User: Here is my target, a UTRA domain-containing protein from Streptosporangiaceae: MESNRRGQAYLTNPEIDSPGELVEAGAVALPNRVATLLDAQPKSRAFLRRHIVIRDGEPTELVSLWLPLELSEGTDLTSGEPLPQGIREHLQARKSVRFDHIVEQITARMPTAGEAKQLGMPKNVPLLAVFGAVRNASGRPLVVVEALLPADRHELEDAYPVT

The starting binder is this nanobody: QVQLVESGGGSVQPGESLRLSCQASGRTDNALYMAWYRQAPGKQRELVARIGLEGAEFYGDSAWGRFTISRDNTRNTVYLQMTSLNVEDTAVYYCNGRYYRSDSGTSREDYWGRGTQVTVSS

Structure prediction before any mutation:
């Protein structure tokens, strides 16, 4: 059975191969859902690395990597430039971490005013919020990938066998 | 077509504070990120601080713990609050803004201000 691997693609594809622009690379307070997915305290600060993806001259999605500050320290994730490697390869090489599996959660919400402006979307169109919580072999969360997809421009499709 | 205008530079004594401002004009959209760089005589230009559109902050080593970057998107302005200044902070401070997509056919536009002088001397 081939599952949908979109969370894996966000972690393995080099940033230099993605069309788009880096819009956040710094410390910020964790949103509640991301804090829960990281087993972190609600007000704690984490490193956010966020890109707006552009296809055919139009913004299509916001992709965010959330990670603990200590995991970002001493890595090229703090750079204002696209990475020539995927996030998994970079972090495993620079920090003694191993990505084992991803738990994906999908929800919907209305965009903030800032998100609607960045994505060129109406405020009355919801976002699909796709969260990939990356865990090590013992089940400890390491990083969270968040993809924000305007619902009028995206469908999520999985195909798998029926017994 | 973006113009970035720095203000707030000047001469101060060690231990004092300054607040730099940079106002962007010429576009109605906000910069994707805003940054302060500085260049001291005989040195390479270095990143002081960077702030993303939604406020994620990053500080260069020389600024850590002493400087605070902030932005006001309704005024298209970025600020640098500098405290505990010392003589090594003497430099020209430059505002930088990166904007999304350009009519010029490039995928991004980086704009720079002319700089504002900060001098710290006893």
């Amino acid at each position: 059975m081939e599952s949908n691997r979109r969370g894996q693609a966000y972690l393995t594809n080099p940033e230099i191969d993605s069309p788009g622009e880096l819009v956040e690379a710094g410390a910020v307070a964790l949103p509640n859902r991301v804090a829960t997915l990281l087993d972190a305290q609600p007000k704690s600060r984490a490193f956010l690395r966020r890109h707006i993806v552009i296809r055919d001259g139009e913004p299509t999605e916001l992709v965010s990597l959330w990670l603990p500050l200590e995991l970002s320290e001493g890595t090229d994730l703090t750079s204002g430039e696209p990475l020539p490697q995927g996030i998994r390869e970079h972090l495993q090489a620079r920090k003694s971490v191993r990505f084992d599996h991803i738990v994906e959660q999908i929800t919907a919400r209305m965009p903030t005013a800032g998100e609607a402006k960045q994505l060129g979307m109406p405020k009355n169109v919801p976002l699909l919020a796709v969260f990939g919580a990356v865990r090590n072999a013992s089940g400890r969360p390491l990083v969270v990938v968040e993809a924000l997809l305007p619902a009028d421009r995206h469908e999520l499709e999985d195909a798998y066998p029926v017994t | 077509q973006v113009q970035l205008v720095e203000s707030g530079g000047g001469s101060v004594q060690p231990g004092e504070s300054l607040r730099l401002s940079c106002q962007a004009s010429g576009r109605t959209d906000n910069a994707l990120y805003m940054a302060w760089y500085r260049q001291a005589p005989g040195k390479q230009r270095e990143l002081v601080a960077r702030i993303g559109l939604e406020g994620a902050e990053f500080y260069g080593d020389s600024a850590w713990g002493r400087f605070t970057i902030s932005r006001d998107n309704t005024r298209n302005t970025v600020y640098l609050q500098m405290t505990s200044l010392n003589v090594e902070d003497t430099a020209v401070y430059y505002c930088n803004g990166r904007y999304y997509r350009s009519d010029s056919g490039t995928s991004r536009e980086d704009y720079w201000g002319r700089g504002t002088q900060v001098t710290v001397s006893s």

Where do they meet?

Advisor: Mainly along the target's strands. The nanobody's CDR2 hydrogen-bonds to the target stretch from Val23 to Ala27, while CDR3 lies against target Glu21, Ile52 and Ile54. Numbering runs sequentially along each chain, without an antibody scheme. All structures and binding changes here are computed, not measured.

User: Could L53S+E54S+F58L boost affinity for the target?

Advisor: Yes, predicted binding improves. Binder Glu54 forms a salt bridge with target Arg50 but sits close to the negative target Glu24. Ser54 hydrogen-bonds to both, plausibly relieving repulsion. Ser53 loses leucine's contacts with target Val23 and Gln118 but adds a hydrogen bond to Glu24, and Leu58 reaches target Gly26 and Phe47 as well as Thr78.

The pose also shifts, pairing binder Asp29 with target Lys117, so no single replacement earns the credit. This design becomes the template, the running best on which trials build.

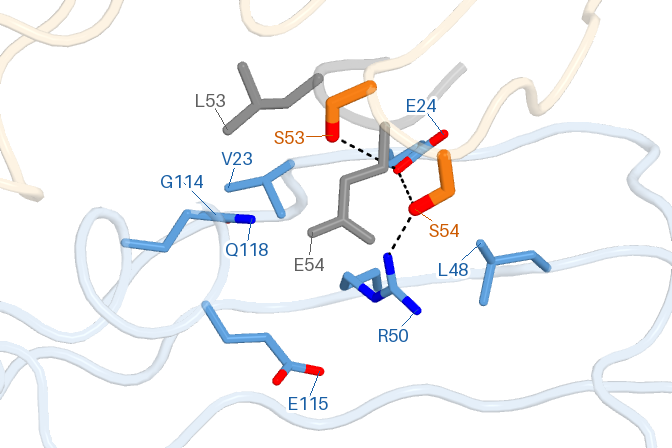
E54S and L53S near target Val23, Glu24 and Arg50, with old side chains gray, new ones orange and target residues blue. Here and below, any dashes link polar atoms that lie close in one sampled model; the text goes by what most predictions agree on, which may be fewer bonds.

User: Can you tell me whether R50H+S54Y+E57L improves or worsens binding?

Advisor: It worsens predicted binding sharply, and no reliable pose emerges. The replacements remove the serine that bonds to target Glu24 and Arg50, along with binder Glu57's salt bridge to target Arg45. Either loss could matter.

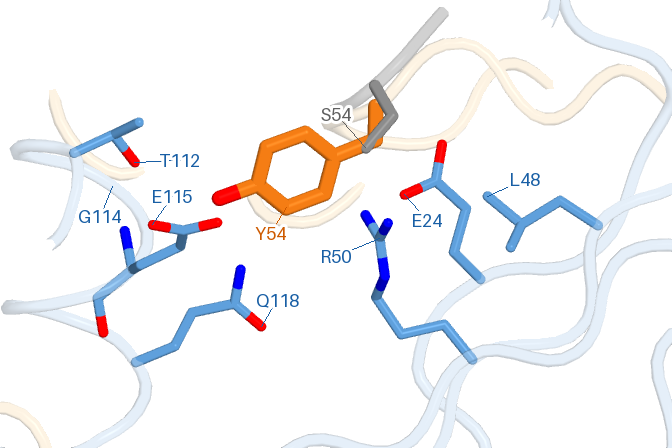
S54Y laid onto the template's pose, near target Glu24, Leu48 and Arg50.

User: Would D29Q+S54W be a step backward?

Advisor: Yes, a large one in the prediction. Gln29 gives up the salt bridge to target Lys117, and Trp54 rests against target Glu24 and Arg50 without serine's side-chain hydrogen bonds. New hydrogen bonds elsewhere apparently cannot compensate.

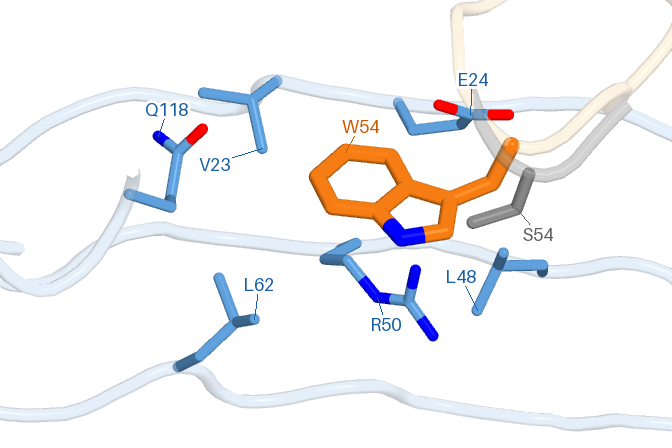
S54W beside target Glu24 and Arg50.

User: Could S53F+Y100S strengthen binding?

Advisor: No, predicted binding stays about level, and the template stands. Phe53 trades a side-chain hydrogen bond to target Glu24 for contact with Gly114. Binder Tyr100 only grazes the target in this template, so serine may have little to lose, though opposing effects could also cancel.

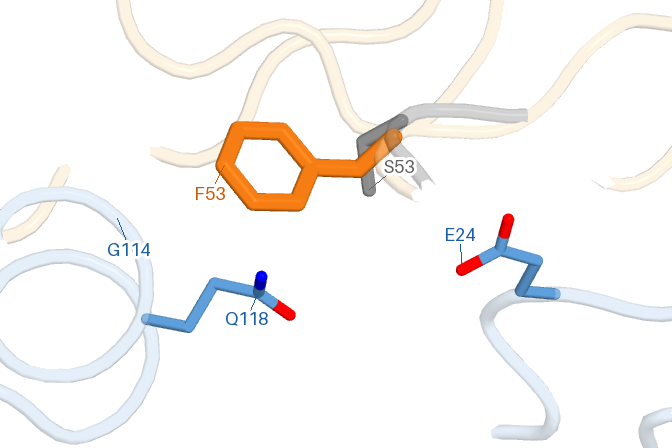
S53F with target Glu24, Gly114 and Gln118.

User: Does T106V+R108F improve or worsen binding?

Advisor: It improves predicted binding, and both replacements enter the template. Val106 keeps threonine's contact with target Ile54 and adds Pro59. Phe108 loses arginine's salt bridge to target Glu21 but lies against Glu21, Ile52 and Ile54, while binder Arg98 takes over the charge pairing. Covering this hydrophobic patch with nonpolar side chains is a plausible source of the gain.

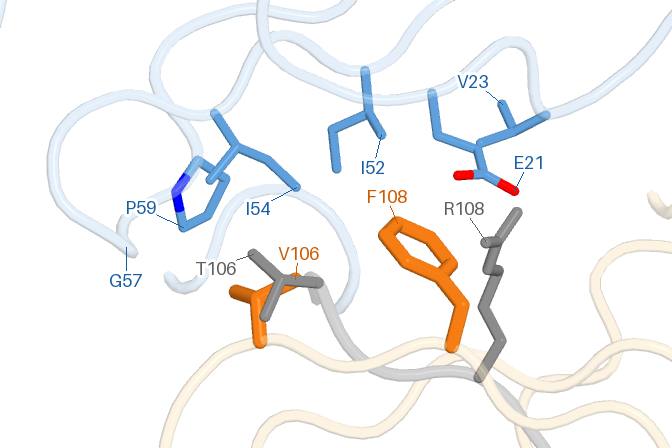
R108F and T106V with target Glu21, Ile52, Ile54 and Pro59.

User: Would N30Q+F108W set the binder back?

Advisor: Yes, modelled binding worsens. Trp108 touches the same target residues as phenylalanine, but Gln30 largely loses asparagine's contact with target Lys117, and binder Tyr100 comes off target Ile52. The bigger ring may disturb its neighbors.

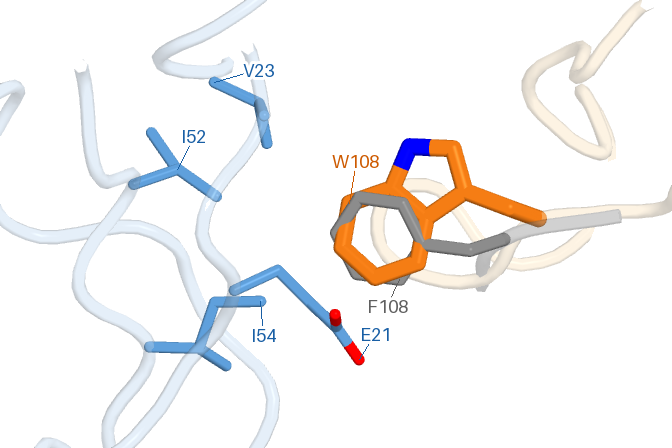
F108W against target Glu21, Ile52 and Ile54.

User: Could L32N+A56G+L58I raise affinity?

Advisor: No, predicted binding falls steeply, with no dependable pose. In the template, Leu32 touches target Val23, Ala56 fits against target Glu24, Gly26 and Val28, and Leu58 meets target Phe47. Adding polarity, deleting a methyl group and moving a branch point may together undo that fit.

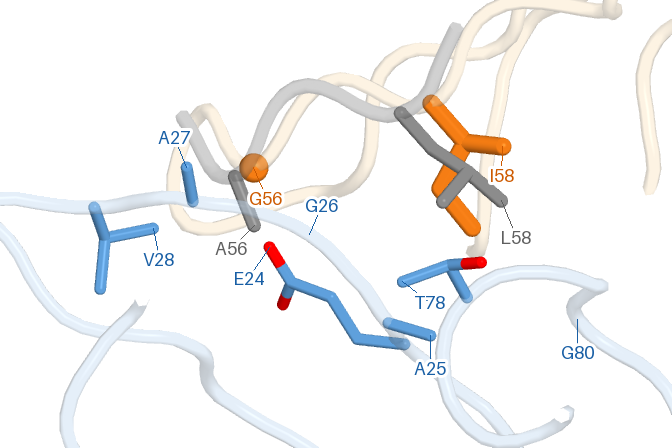
A56G and L58I near target Glu24, Gly26, Val28 and Thr78.

User: Is L58N+R98W+Y100E better or worse for binding?

Advisor: Far worse in the prediction, which cannot place the binder with confidence. The trial removes Leu58's nonpolar side chain, Arg98's salt bridge to target Glu21 and Tyr100's ring on target Ile52 and Gln118. Their separate costs are unknown.

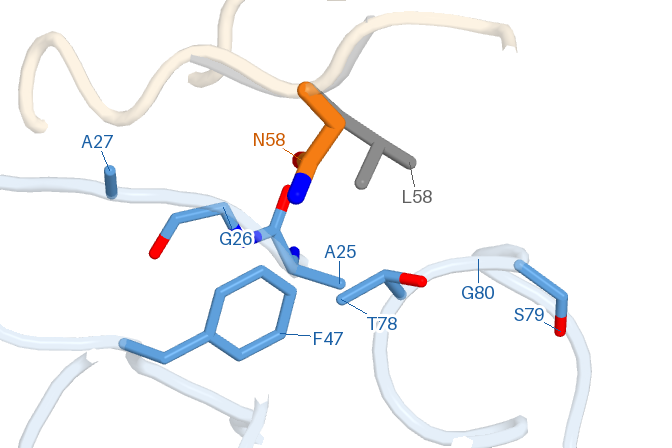
L58N laid onto the template's pose, near target Gly26, Phe47 and Thr78.

User: Would S54Y+V106Y be a step backward?

Advisor: Yes, binding is predicted to weaken. Both tyrosines reach more of the target, Tyr54 adding Val28, Leu48 and Trp66, and Tyr106 adding Ile52 and Gln118. However, the side-chain hydrogen bonds from binder Ser53 and Ser54 disappear, suggesting that extra bulk is a poor substitute for a polar fit around target Glu24.

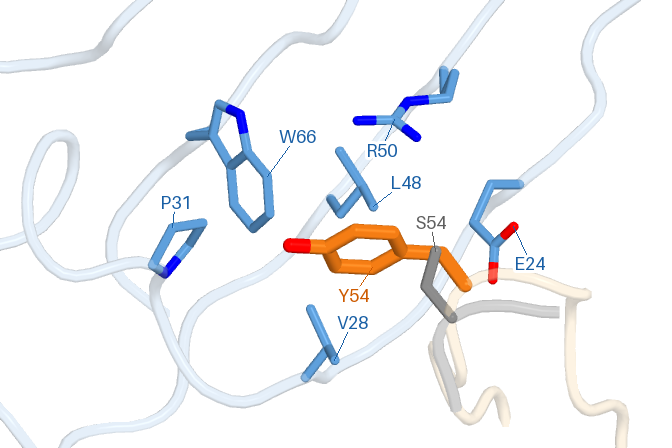
S54Y among target Glu24, Val28, Leu48 and Trp66.

User: Could G52R+A56S+L58A boost binding?

Advisor: No, computed binding is much poorer and the pose is unresolved. Arginine may crowd the spot where binder Gly52 skims target Glu24. Ser56 also makes a small packing residue polar, and Ala58 shortens the side chain that reaches target Phe47.

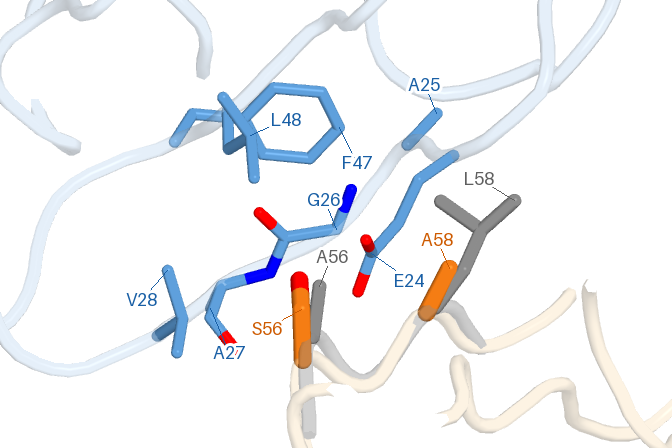
A56S and L58A laid onto the template's pose, near target Gly26, Val28 and Phe47.

User: Can you tell me whether Y33W+Y100R+F108Q helps or hurts?

Advisor: It hurts predicted binding badly. Trp33 gains contact with target Leu22, Val23 and Glu24, but Arg100 and Gln108 abandon the rings' packing on the target isoleucines, bonding instead to target Lys117's backbone and Glu21. Binder Glu57 also loses its salt bridge. Uncovering the hydrophobic patch probably contributes.

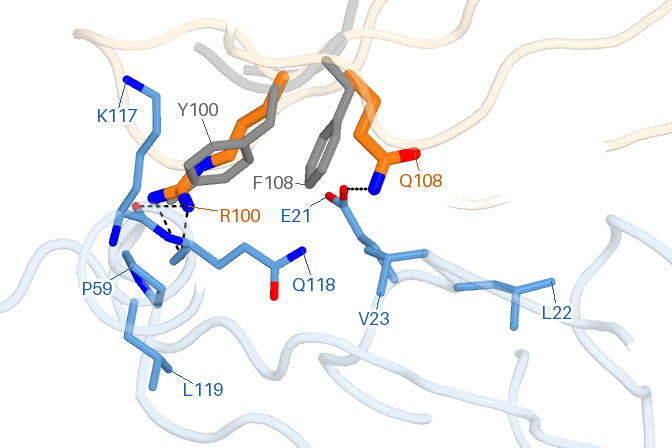
Y100R and F108Q with target Glu21, Lys117 and Gln118.

User: Would Y33G+G55E+R98L lose ground?

Advisor: Yes, a great deal by the prediction, leaving no trustworthy pose. Leu98 cannot keep arginine's salt bridge to target Glu21, and Glu55 puts an acid where glycine lies near target Glu24, possibly causing repulsion. Gly33 removes a ring that only brushes target Val23.

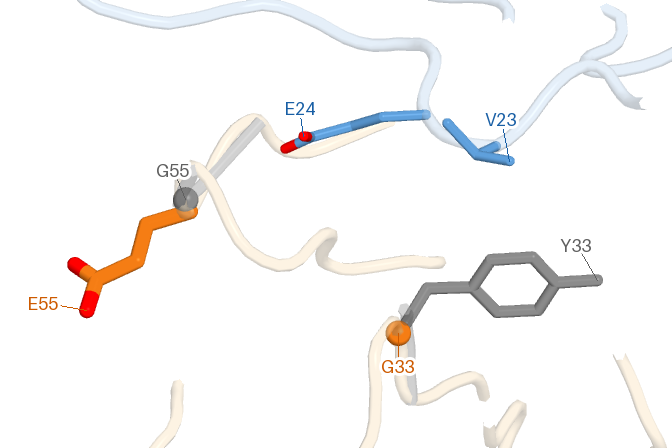
G55E and Y33G laid onto the template's pose, near target Val23 and Glu24.

User: Could E57D+F108Y tighten binding?

Advisor: No, it is expected to reduce binding. Asp57 keeps both the backbone bond to target Ala27 and the salt bridge to Arg45. Tyr108 hydrogen-bonds to target Glu21 but leaves Ile52 and Ile54, and binder Tyr100 loses contacts too. That points toward lost packing, although the shorter acid is not tested alone.

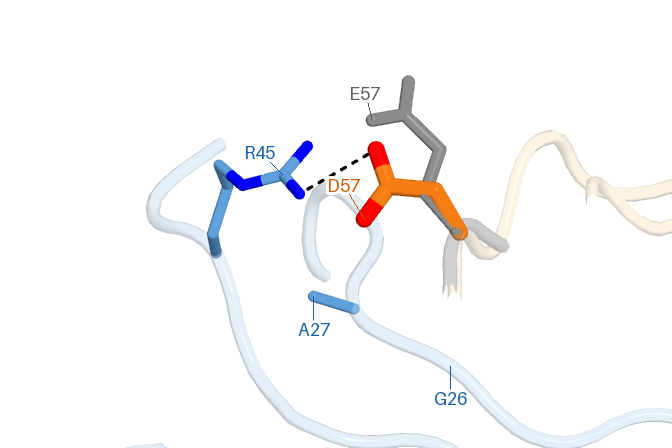
E57D with target Ala27 and Arg45.

User: Does E57T+F108R improve or worsen things?

Advisor: It greatly worsens modelled binding. Thr57 holds the backbone bond to target Ala27 but loses the salt bridge to Arg45. Arg108 pairs with target Glu21 again, giving up Ile52 and Ile54, and that charge pair seems insufficient to offset the losses.

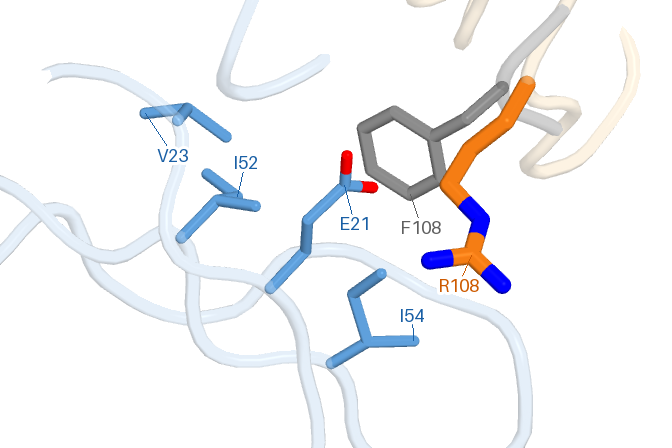
F108R near target Glu21, Ile52 and Ile54.

User: Would R98N+Y100W+V106L be a step backward?

Advisor: Yes, predicted binding drops a long way. Trp100 keeps tyrosine's contacts and adds target Ile54, while Leu106 moves off Ile54 toward target Gly57 and Glu58. Asn98 has no stable partner, making the lost salt bridge to target Glu21 a reasonable suspect.

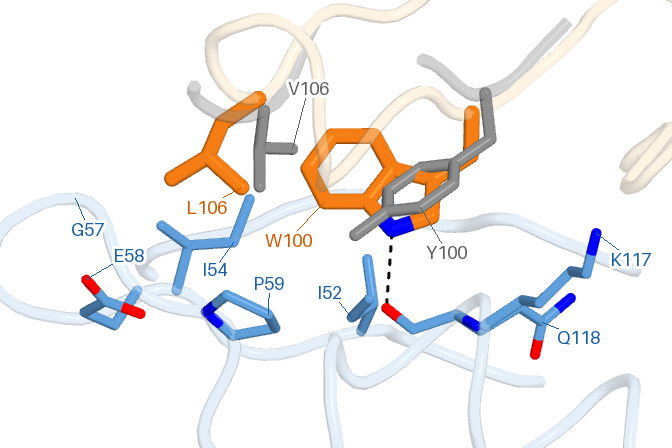
Y100W and V106L with target Ile52, Ile54, Glu58 and Pro59.

User: Could A56G+E57I+F108L increase affinity?

Advisor: No, expected binding is far weaker, and no pose is convincing. Losing Ala56's methyl group, Glu57's charge opposite target Arg45 and Phe108's ring may loosen CDR2 and CDR3 at once.

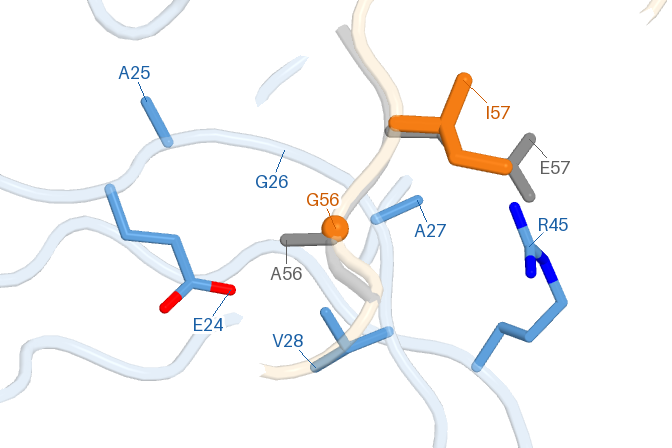
A56G and E57I near target Gly26, Ala27, Val28 and Arg45.

User: Can you tell me whether N30G+A31V+Y100F improves or worsens binding?

Advisor: It improves predicted binding and becomes the template. Phe100 loses tyrosine's hydrogen bond to the target Gln118 backbone, but packs against target Ile54 and Pro59 as well as Ile52 and Gln118. Gly30 mostly releases target Lys117, Val31 just grazes Gln118, and binder Phe108 leaves target Ile52. The less polar ring may suit the patch better, though the CDR1 replacements could also contribute.

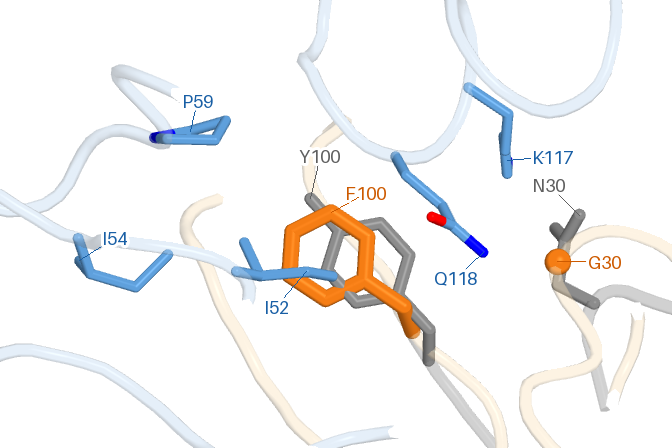
Y100F and N30G with target Ile52, Ile54, Pro59, Lys117 and Gln118.

User: Would S54E+L58K+V106T set this binder back?

Advisor: Yes, severely in the prediction, with no credible pose. Glu54 returns a negative charge to the vicinity of target Glu24, Lys58 puts a charge where leucine meets target Phe47, and Thr106 adds polarity beside target Ile54. Any of these could be responsible.

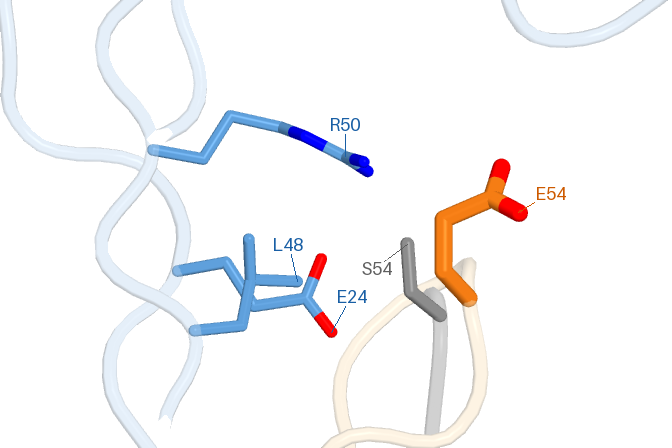
S54E near target Glu24, Leu48 and Arg50.

User: Which design is best overall, and what does this target want?

Advisor: The best carries N30G+A31V+L53S+E54S+F58L+Y100F+T106V+R108F. It is predicted to bind far better than the start, with a confidently modelled interface.

Its sequence is: QVQLVESGGGSVQPGESLRLSCQASGRTDGVLYMAWYRQAPGKQRELVARIGSSGAELYGDSAWGRFTISRDNTRNTVYLQMTSLNVEDTAVYYCNGRYFRSDSGVSFEDYWGRGTQVTVSS

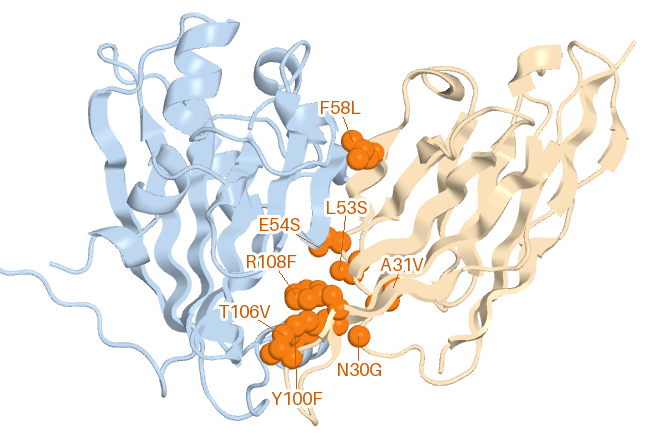
The whole final complex, with the target pale blue, the binder pale orange and side chains that differ from the start as orange spheres.

In CDR2, the predictions favor compact side chains and backbone hydrogen bonds to target Glu24 and Ala27. That means a small polar Ser54 bridging target Glu24 and Arg50, Ala56 close against the strand, and nonpolar Leu58 on target Phe47. Binder position 53 appears more tolerant.

In CDR3, they favor nonpolar Phe100 and Val106 over the patch around target Ile52, Ile54 and Pro59, with Phe108 alongside on target Glu21. They also favor keeping the charge pairs of binder Asp29, Glu57 and Arg98 with target Lys117, Arg45 and Glu21, respectively.

They disfavor an acid or a bulky ring at binder position 54, polar or shortened side chains at 58, polar or larger ones at 108, and loss of those salt bridges. Because every trial combines replacements, each single-position preference remains an inference.